# A nanobody at the edge of a DUF4399 domain

The starting design is a 125-residue nanobody that rests its three binding loops, CDR1, CDR2 and CDR3, against a strand and the nearby loops of a DUF4399 domain-containing protein from Betaproteobacteria. Every structure and binding outcome here is computed rather than measured.

Target sequence: MKLLKHLLICFSLAIPTSSALAADAAADGSITITSPADGVVLKSAMGNKVDFDVHLSAKDNHVHIYVDNQKPIVYQDVGRCPCSVDLPDLTPGKHTIAVKEATSSHALTGIQSIVTVTVK

Starting nanobody: QVQLVETGGGLVQTGGSLRLSCKASGRLSSFAAFGWFRQAPGKERDFVAKIEVAISRTTYADSVKGRFTISRDNASNMVYLLMNNLKPEDTAVYYCAATRYFSGYYDDEKDYDYWGQGTQVTVSS

Backbone model:
Amino acid sequence: MKLLKHLLICFSLAIPTSSALAADAAADGSITITSPADGVVLKSAMGNKVDFDVHLSAKDNHVHIYVDNQKPIVYQDVGRCPCSVDLPDLTPGKHTIAVKEATSSHALTGIQSIVTVTVK
Amino acid sequence: QVQLVETGGGLVQTGGSLRLSCKASGRLSSFAAFGWFRQAPGKERDFVAKIEVAISRTTYADSVKGRFTISRDNASNMVYLLMNNLKPEDTAVYYCAATRYFSGYYDDEKDYDYWGQGTQVTVSS
Repeated sequence: MKLLKHLLICFSLAIPTSSALAADAAADGSITITSPADGVVLKSAMGNKVDFDVHLSAKDNHVHIYVDNQKPIVYQDVGRCPCSVDLPDLTPGKHTIAVKEATSSHALTGIQSIVTVTVK
Repeated sequence: QVQLVETGGGLVQTGGSLRLSCKASGRLSSFAAFGWFRQAPGKERDFVAKIEVAISRTTYADSVKGRFTISRDNASNMVYLLMNNLKPEDTAVYYCAATRYFSGYYDDEKDYDYWGQGTQVTVSS
């Protein structure tokens, strides 16, 4: 990515560099799920957590934590990340776990991290 | 596990004031909202007030609007209900409640996942 930014700046084609500016705007914030690992098989329905780091794109933003399409957990205590948040019980089968940045009015910003897990 | 413990209830005369306190076992910023509910003898548990943590928005039942104030102190993990100009009809067990989950309104007891044991408020004539 770093080398691509320099290459895009030096590129003489008529392709607009607005794509590089959009990538830089997205770099103002970030979310990284550190556990569970994407694709992992979890041994238990109960006691699962999501661990993540977040750099908010604006001071008053927070995160929503989704399991599948359920109502999200609203979590504002992100100044002390790395964060660890208890998940609801997960039924056997495949699940998505997503951490998404939201504004104070609960609008999603597009900054997110998503993993897929399987519960046996 | 999340625990909520209410204190500050008691006997007070009509027109008096009380401040209820709710101690949370975790940081308040890990929750979406806190609420106060009350249950008078022989009645269902009714909404009193809520505070949405992300936006600090407060909402009150019509019967307490202008008299009651919900607030919080993040440093002490405390949520408060200041009750002024109390009336006999305010006599009830008062419950602190919390949820981690997004809700449109936070004014139904089904929106809340964690409940305290309650504190009695009695307003004498």

Numbering runs sequentially along each chain and follows no antibody scheme. In CDR3, Arg100 and Phe102 form backbone hydrogen bonds with target Val74 and Pro72. In CDR1, Ser29 does likewise with target Gln76 and Asp77, while Arg27 makes a salt bridge to that aspartate. CDR2 leans on target Gln76 and Ser104.

All mutations are in the nanobody. Each mutant is built on, and compared with, the best design so far: the baseline.

## Both ends of the target strand

The first mutant has methionine in place of Phe102, which touches target Pro72, Val74 and His106. The mutation is predicted to be favorable for binding and joins the baseline. Methionine keeps those contacts and the backbone bond, and also reaches target His64. Its flexible chain probably follows this surface better than a rigid ring.

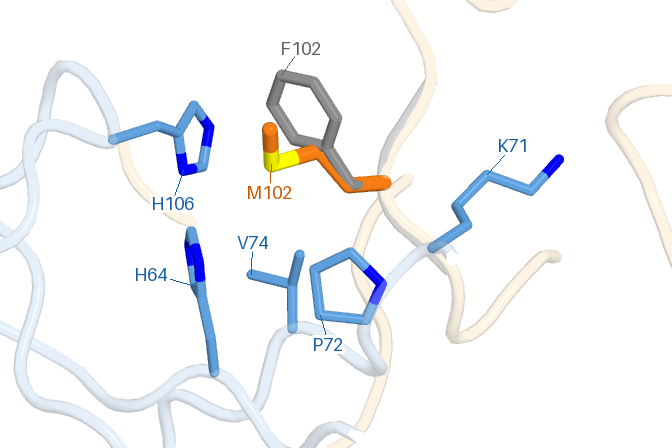
Methionine in place of Phe102, with the old side chain gray, the new one orange, and target residues including His64, Pro72, Val74 and His106 blue. These views use one predicted model apiece and draw its polar contacts as dashes; some don't hold up in repeat predictions, and the text doesn't count them.

Next come alanine in place of Ser29, which hydrogen-bonds to target Asp77, and isoleucine in place of Ser30, which touches target Tyr75. The computed effect on binding is an improvement, and both are kept. Ala29 gives up serine's extra hydrogen bond but holds the backbone pairing, while Ile30 touches both Tyr75 and Asp77. More nonpolar packing may explain the gain, though neither mutation is tested alone.

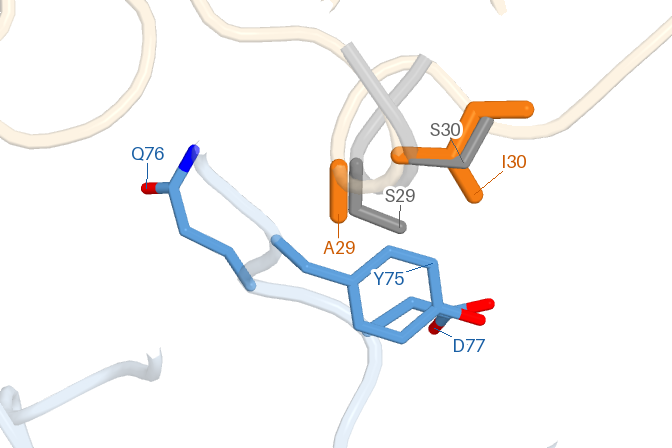
Alanine at 29 and isoleucine at 30, beside target Tyr75, Gln76 and Asp77.

Tyrosine goes in place of both Ile30, on target Tyr75 and Asp77, and Arg100, which lies against target Ile73 and bonds to the backbones of Val74 and Asp86. The model suggests much looser binding, so the baseline stays. No reliable bound arrangement emerges to show which ring is responsible.

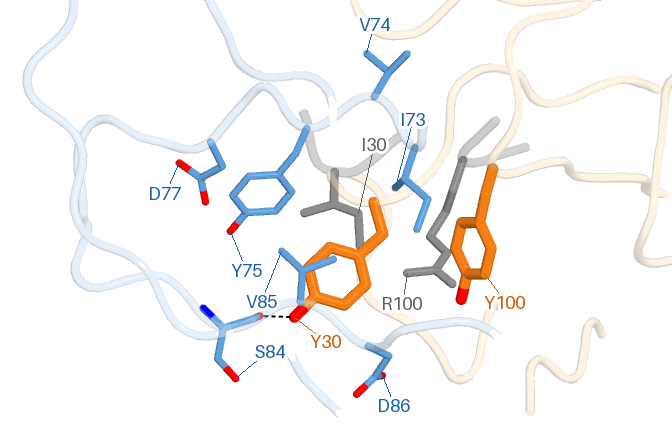
Tyrosines at 30 and 100, with target Ile73, Tyr75, Asp77 and Asp86.

## CDR3 and the CDR2 flank

This mutant has glutamine in place of Arg27, glycine in place of Ala54, valine in place of Ile55 and glutamine in place of Tyr101. The originals meet target Asp77, Gln76, Ser104 and the Lys71–Ile73 stretch, respectively. The set is predicted to be strongly unfavorable and is dropped. Its placement is uncertain, but losing the salt bridge or the aromatic ring could contribute.

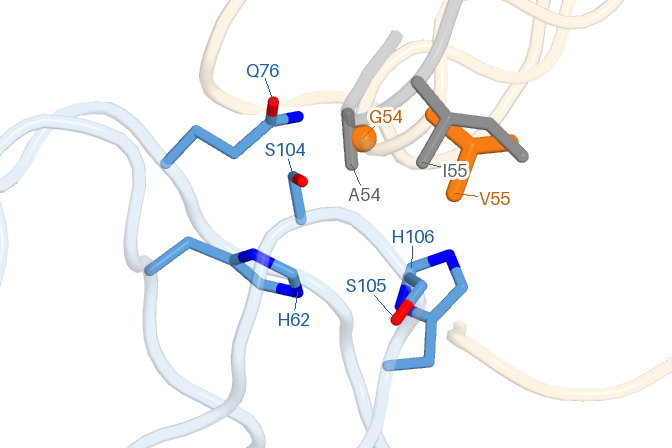
Glycine at 54 and valine at 55, laid onto the baseline pose near target Gln76 and Ser104.

Phenylalanine goes in place of both Arg57, which has no lasting target contact, and Tyr101, which touches target Lys71, Pro72 and Ile73. The predicted effect is neutral, and the baseline is unchanged. Phe57 finds no steady partner and Phe101 touches only Ile73, so the tyrosine's hydroxyl and wider reach appear dispensable.

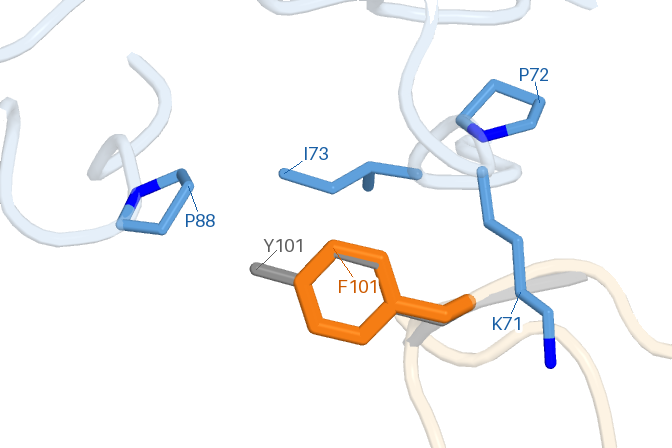
Phenylalanine at 101, with target Lys71, Pro72, Ile73 and Pro88.

Now tyrosine in place of Arg100, the link to target Ile73, Val74 and Asp86, is tried alone. The modeled complex suggests that it greatly loosens binding, and arginine stays. The nanobody has no convincing position on the target. A stiff, neutral ring probably cannot mimic a long chain whose charged tip can donate hydrogen bonds. This mutation could by itself account for the double-tyrosine result.

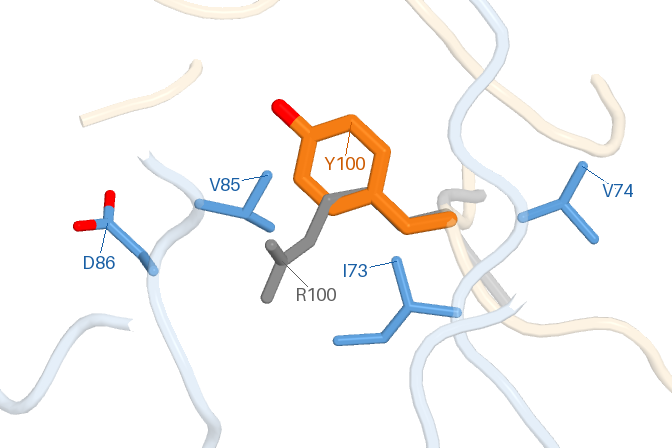
Tyrosine at 100, with target Ile73, Val74, Val85 and Asp86.

Another mutant combines histidine in place of Arg27, tryptophan in place of Val53, threonine in place of Ile55 and arginine in place of Tyr101. These positions face target Asp77, Gln76, Ser104 and Lys71–Ile73, respectively. The combination is computed to be highly unfavorable and is discarded. Without a dependable structure, crowding by tryptophan and repulsion between arginine and target Lys71 are only guesses.

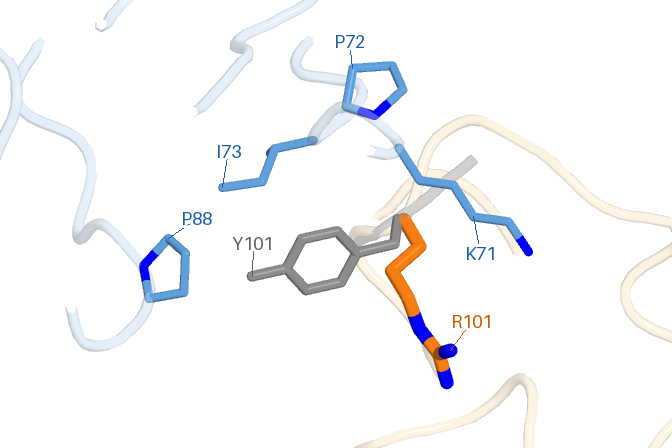
Arginine at 101, overlaid on the baseline pose beside target Lys71, Pro72 and Ile73.

Serine returns in place of Ala29, on target Gln76 and Asp77, with threonine in place of Ile55, on target Ser104. With them come glycine in place of Arg100 and asparagine in place of Met102, both along target Pro72–Val74. The expected effect on binding is a large reduction, and none is kept. The pose is unresolved, plausibly because CDR3 loses so much packing surface.

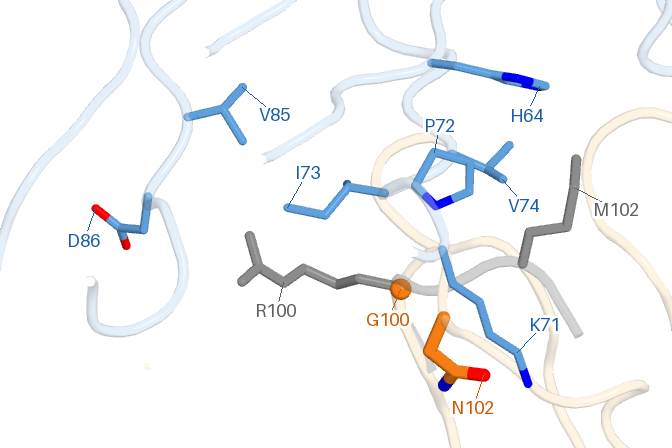
Glycine at 100 and asparagine at 102, set on the baseline pose near target His64, Val74 and Asp86.

## Around target Gln76 and Ile73

Isoleucine goes in place of Val53, which rests against target Gln76. The model suggests essentially unchanged binding, so valine stays. Although larger, isoleucine only grazes Gln76, and its extra carbon seems to find nothing useful to cover.

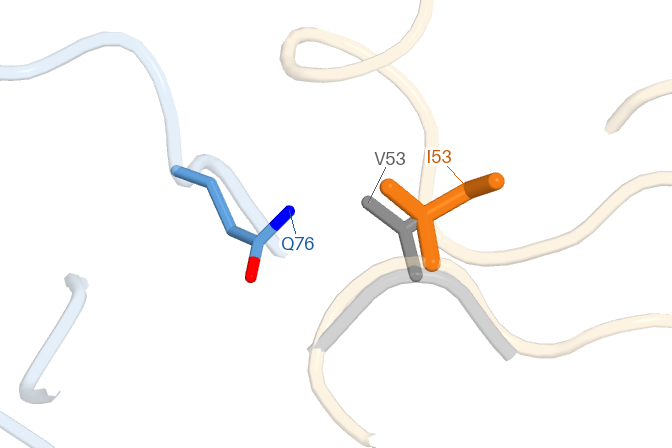
Isoleucine at 53, beside target Gln76.

Next are isoleucine in place of Phe31, whose backbone bonds to target Gln76, and proline in place of Tyr101, on target Lys71–Ile73. The pair is predicted to be very unfavorable and is set aside. No trustworthy contacts can be read. Proline might distort the CDR3 backbone where it pairs with the target, but the mutation at 31 may matter too.

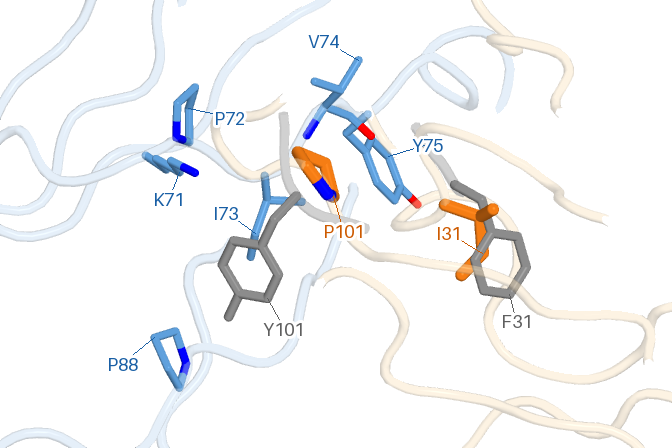
Isoleucine at 31 and proline at 101, laid onto the baseline pose along target Lys71–Tyr75.

Lysine goes in place of both Arg27 and Ile55, which touch target Asp77 and Ser104. The mutant also has tyrosine in place of Arg100 and isoleucine in place of Tyr101, both on target Ile73. The computed effect is a steep reduction in binding, and the baseline holds. The complex is poorly defined, as it is with tyrosine at 100 alone, so this says little about the other mutations.

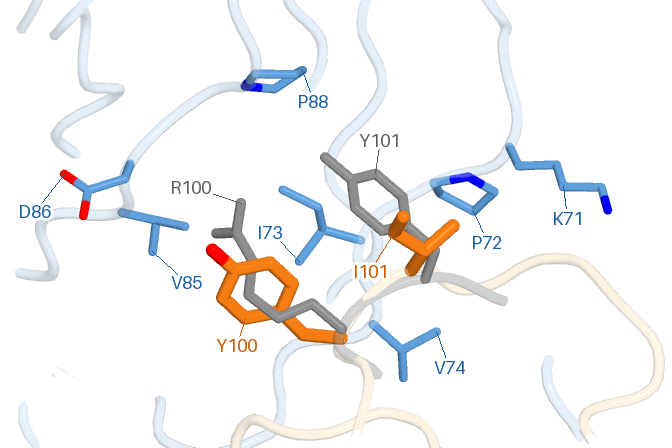
Tyrosine at 100 and isoleucine at 101, overlaid on the baseline pose near target Ile73 and Asp86.

Tyrosine in place of Phe31 adds a hydroxyl to a residue whose backbone bonds to target Gln76. The modeled complex suggests no real change in binding, and phenylalanine remains. Tyr31 just brushes target Val74, which fits a ring with little direct role at the interface.

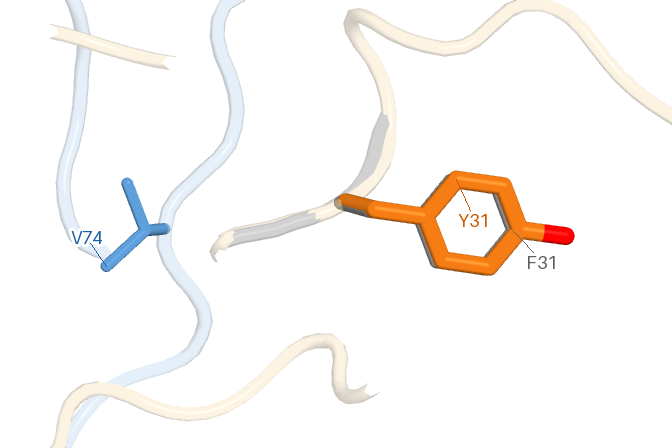
Tyrosine at 31, beside target Val74.

The next mutant has histidine in place of Arg27, the partner of target Asp77, and serine in place of Glu52, which skims target His106. It adds proline in place of Arg100 and leucine in place of Tyr101, both on target Ile73. These are predicted to be sharply unfavorable and are not kept. No clear pose results. One likely factor is that proline lacks both arginine's reach and a backbone hydrogen to donate.

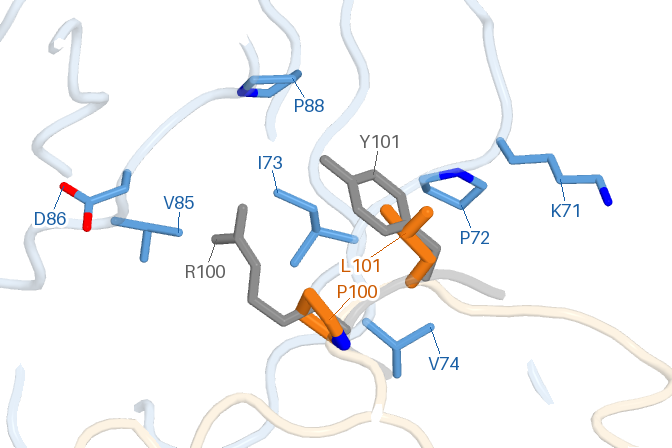
Proline at 100 and leucine at 101, set on the baseline pose near target Ile73, Val74 and Asp86.

Leucine in place of Tyr101, on target Lys71–Ile73, now appears alone. The predicted effect is a reduction in binding, so tyrosine stays. Leucine touches only Ile73, but so does phenylalanine in the earlier neutral mutant. Contacts therefore do not explain the difference, though a flat ring may cover Ile73 better than a branched chain.

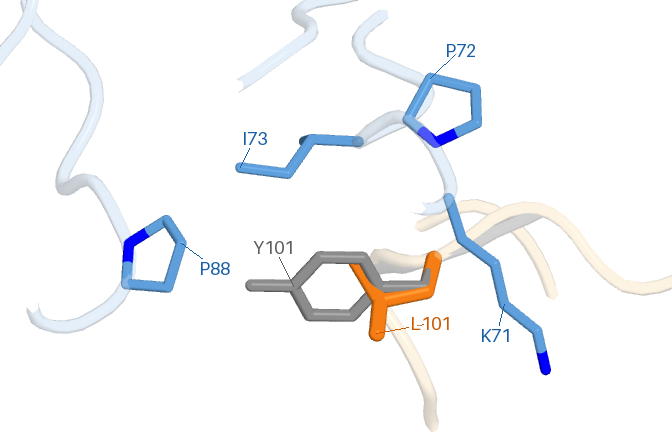
Leucine at 101, with target Lys71, Pro72, Ile73 and Pro88.

## Backbone contacts across the loops

Glycine goes in place of both Ala29, paired with target Gln76 and Asp77, and Ala54, whose backbone bonds to Gln76. Phenylalanine again goes in place of Arg57, with no steady partner, and Tyr101, on target Lys71–Ile73. The model suggests tighter binding, and this mutant becomes the baseline. Both glycines keep their backbone bonds, although Gly29 loses alanine's packing. Phe101 touches Ile73, and Phe57 remains unengaged. Since the phenylalanines were neutral earlier, one or both glycines probably help, perhaps by letting the loops settle with less strain.

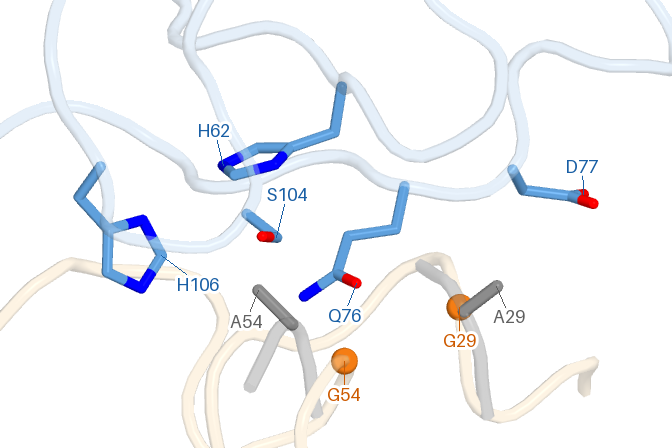
Glycines at 29 and 54, with target Gln76, Asp77, Ser104 and His106.

Valine in place of Ile30, on target Tyr75, comes with glutamine in place of Phe31, which grazes target Val74 and Gln76. Alongside are asparagine in place of Gly54, bonded to target Gln76, and lysine in place of Arg100, bonded to target Val74 and Asp86. The set is computed to be strongly unfavorable and is dropped. Its binding geometry is uncertain. Positive charge at 100 may not be enough, but the other mutations cloud that reading.

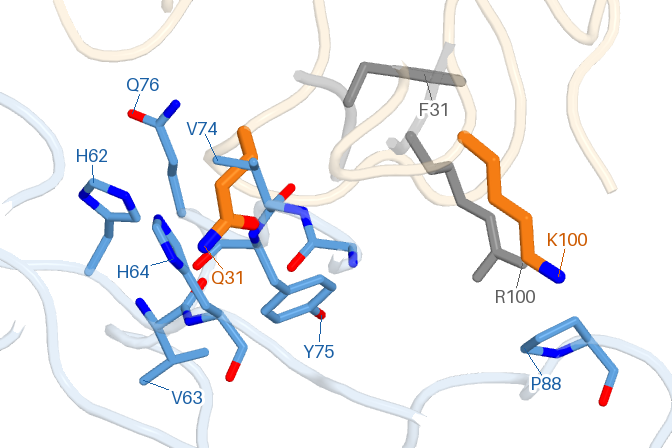
Glutamine at 31 and lysine at 100, laid onto the baseline pose near target His64 and Ile73–Gln76.

Threonine in place of Arg100, on target Ile73, Val74 and Asp86, is paired with arginine in place of Met102, on target His64, Pro72, Val74 and His106. The predicted effect is a large reduction in binding, and the baseline stands. The model offers no firm placement. Threonine may be too short to reach Asp86, and a charge may be poorly tolerated where methionine packs.

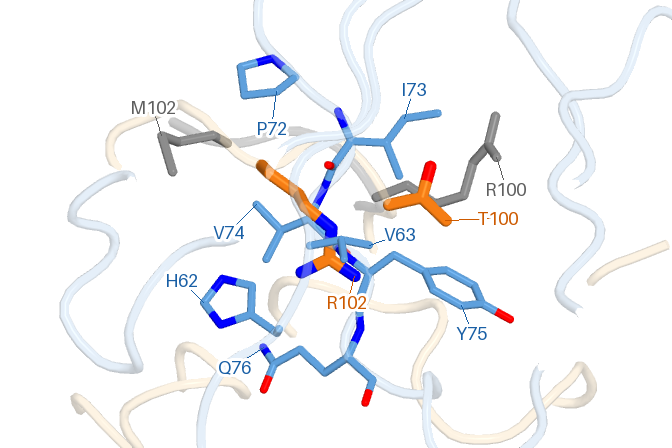
Threonine at 100 and arginine at 102, overlaid on the baseline pose along target Pro72–Gln76.

## The whole interface

The best design carries Gly29, Ile30, Gly54, Phe57, Phe101 and Met102. It is predicted to bind far better than the start, with a confidently modeled interface.

Final nanobody: QVQLVETGGGLVQTGGSLRLSCKASGRLGIFAAFGWFRQAPGKERDFVAKIEVGISFTTYADSVKGRFTISRDNASNMVYLLMNNLKPEDTAVYYCAATRFMSGYYDDEKDYDYWGQGTQVTVSS

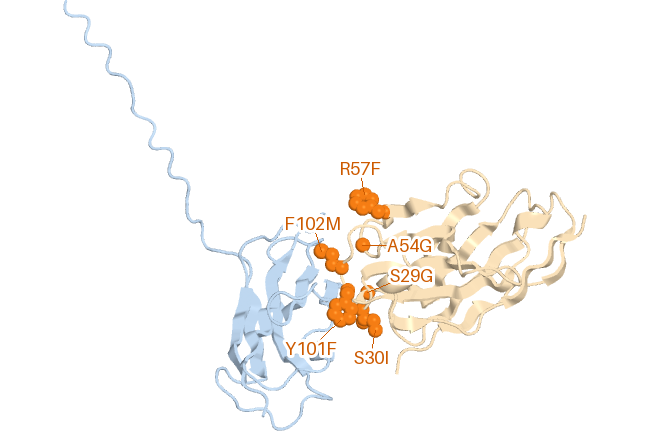
The final complex, with the target pale blue, the nanobody pale orange and side chains that differ from the start as orange spheres.

The predictions favor a binder that pairs its backbone with the target's Pro72–Asp77 stretch through positions 29, 100 and 102. The clearest side-chain preference is for the binder's Arg100, which reaches target Asp86. Every mutant lacking it fares far worse, although only tyrosine is tested alone. Beside it, the models favor an aromatic ring at 101 against target Ile73, and flexible, nonpolar methionine at 102 against target His64, Pro72, Val74 and His106.

In the other loops, the favored combination has small residues at 29 and 54, isoleucine at 30 on target Tyr75, and valine or isoleucine at 53. It also retains Arg27's salt bridge to target Asp77, whose value is never isolated. The predictions argue against replacing Arg100 or putting leucine at 101. More tentatively, since these appear only in combinations, they also argue against proline at 100 or 101 and polar or charged side chains at 102.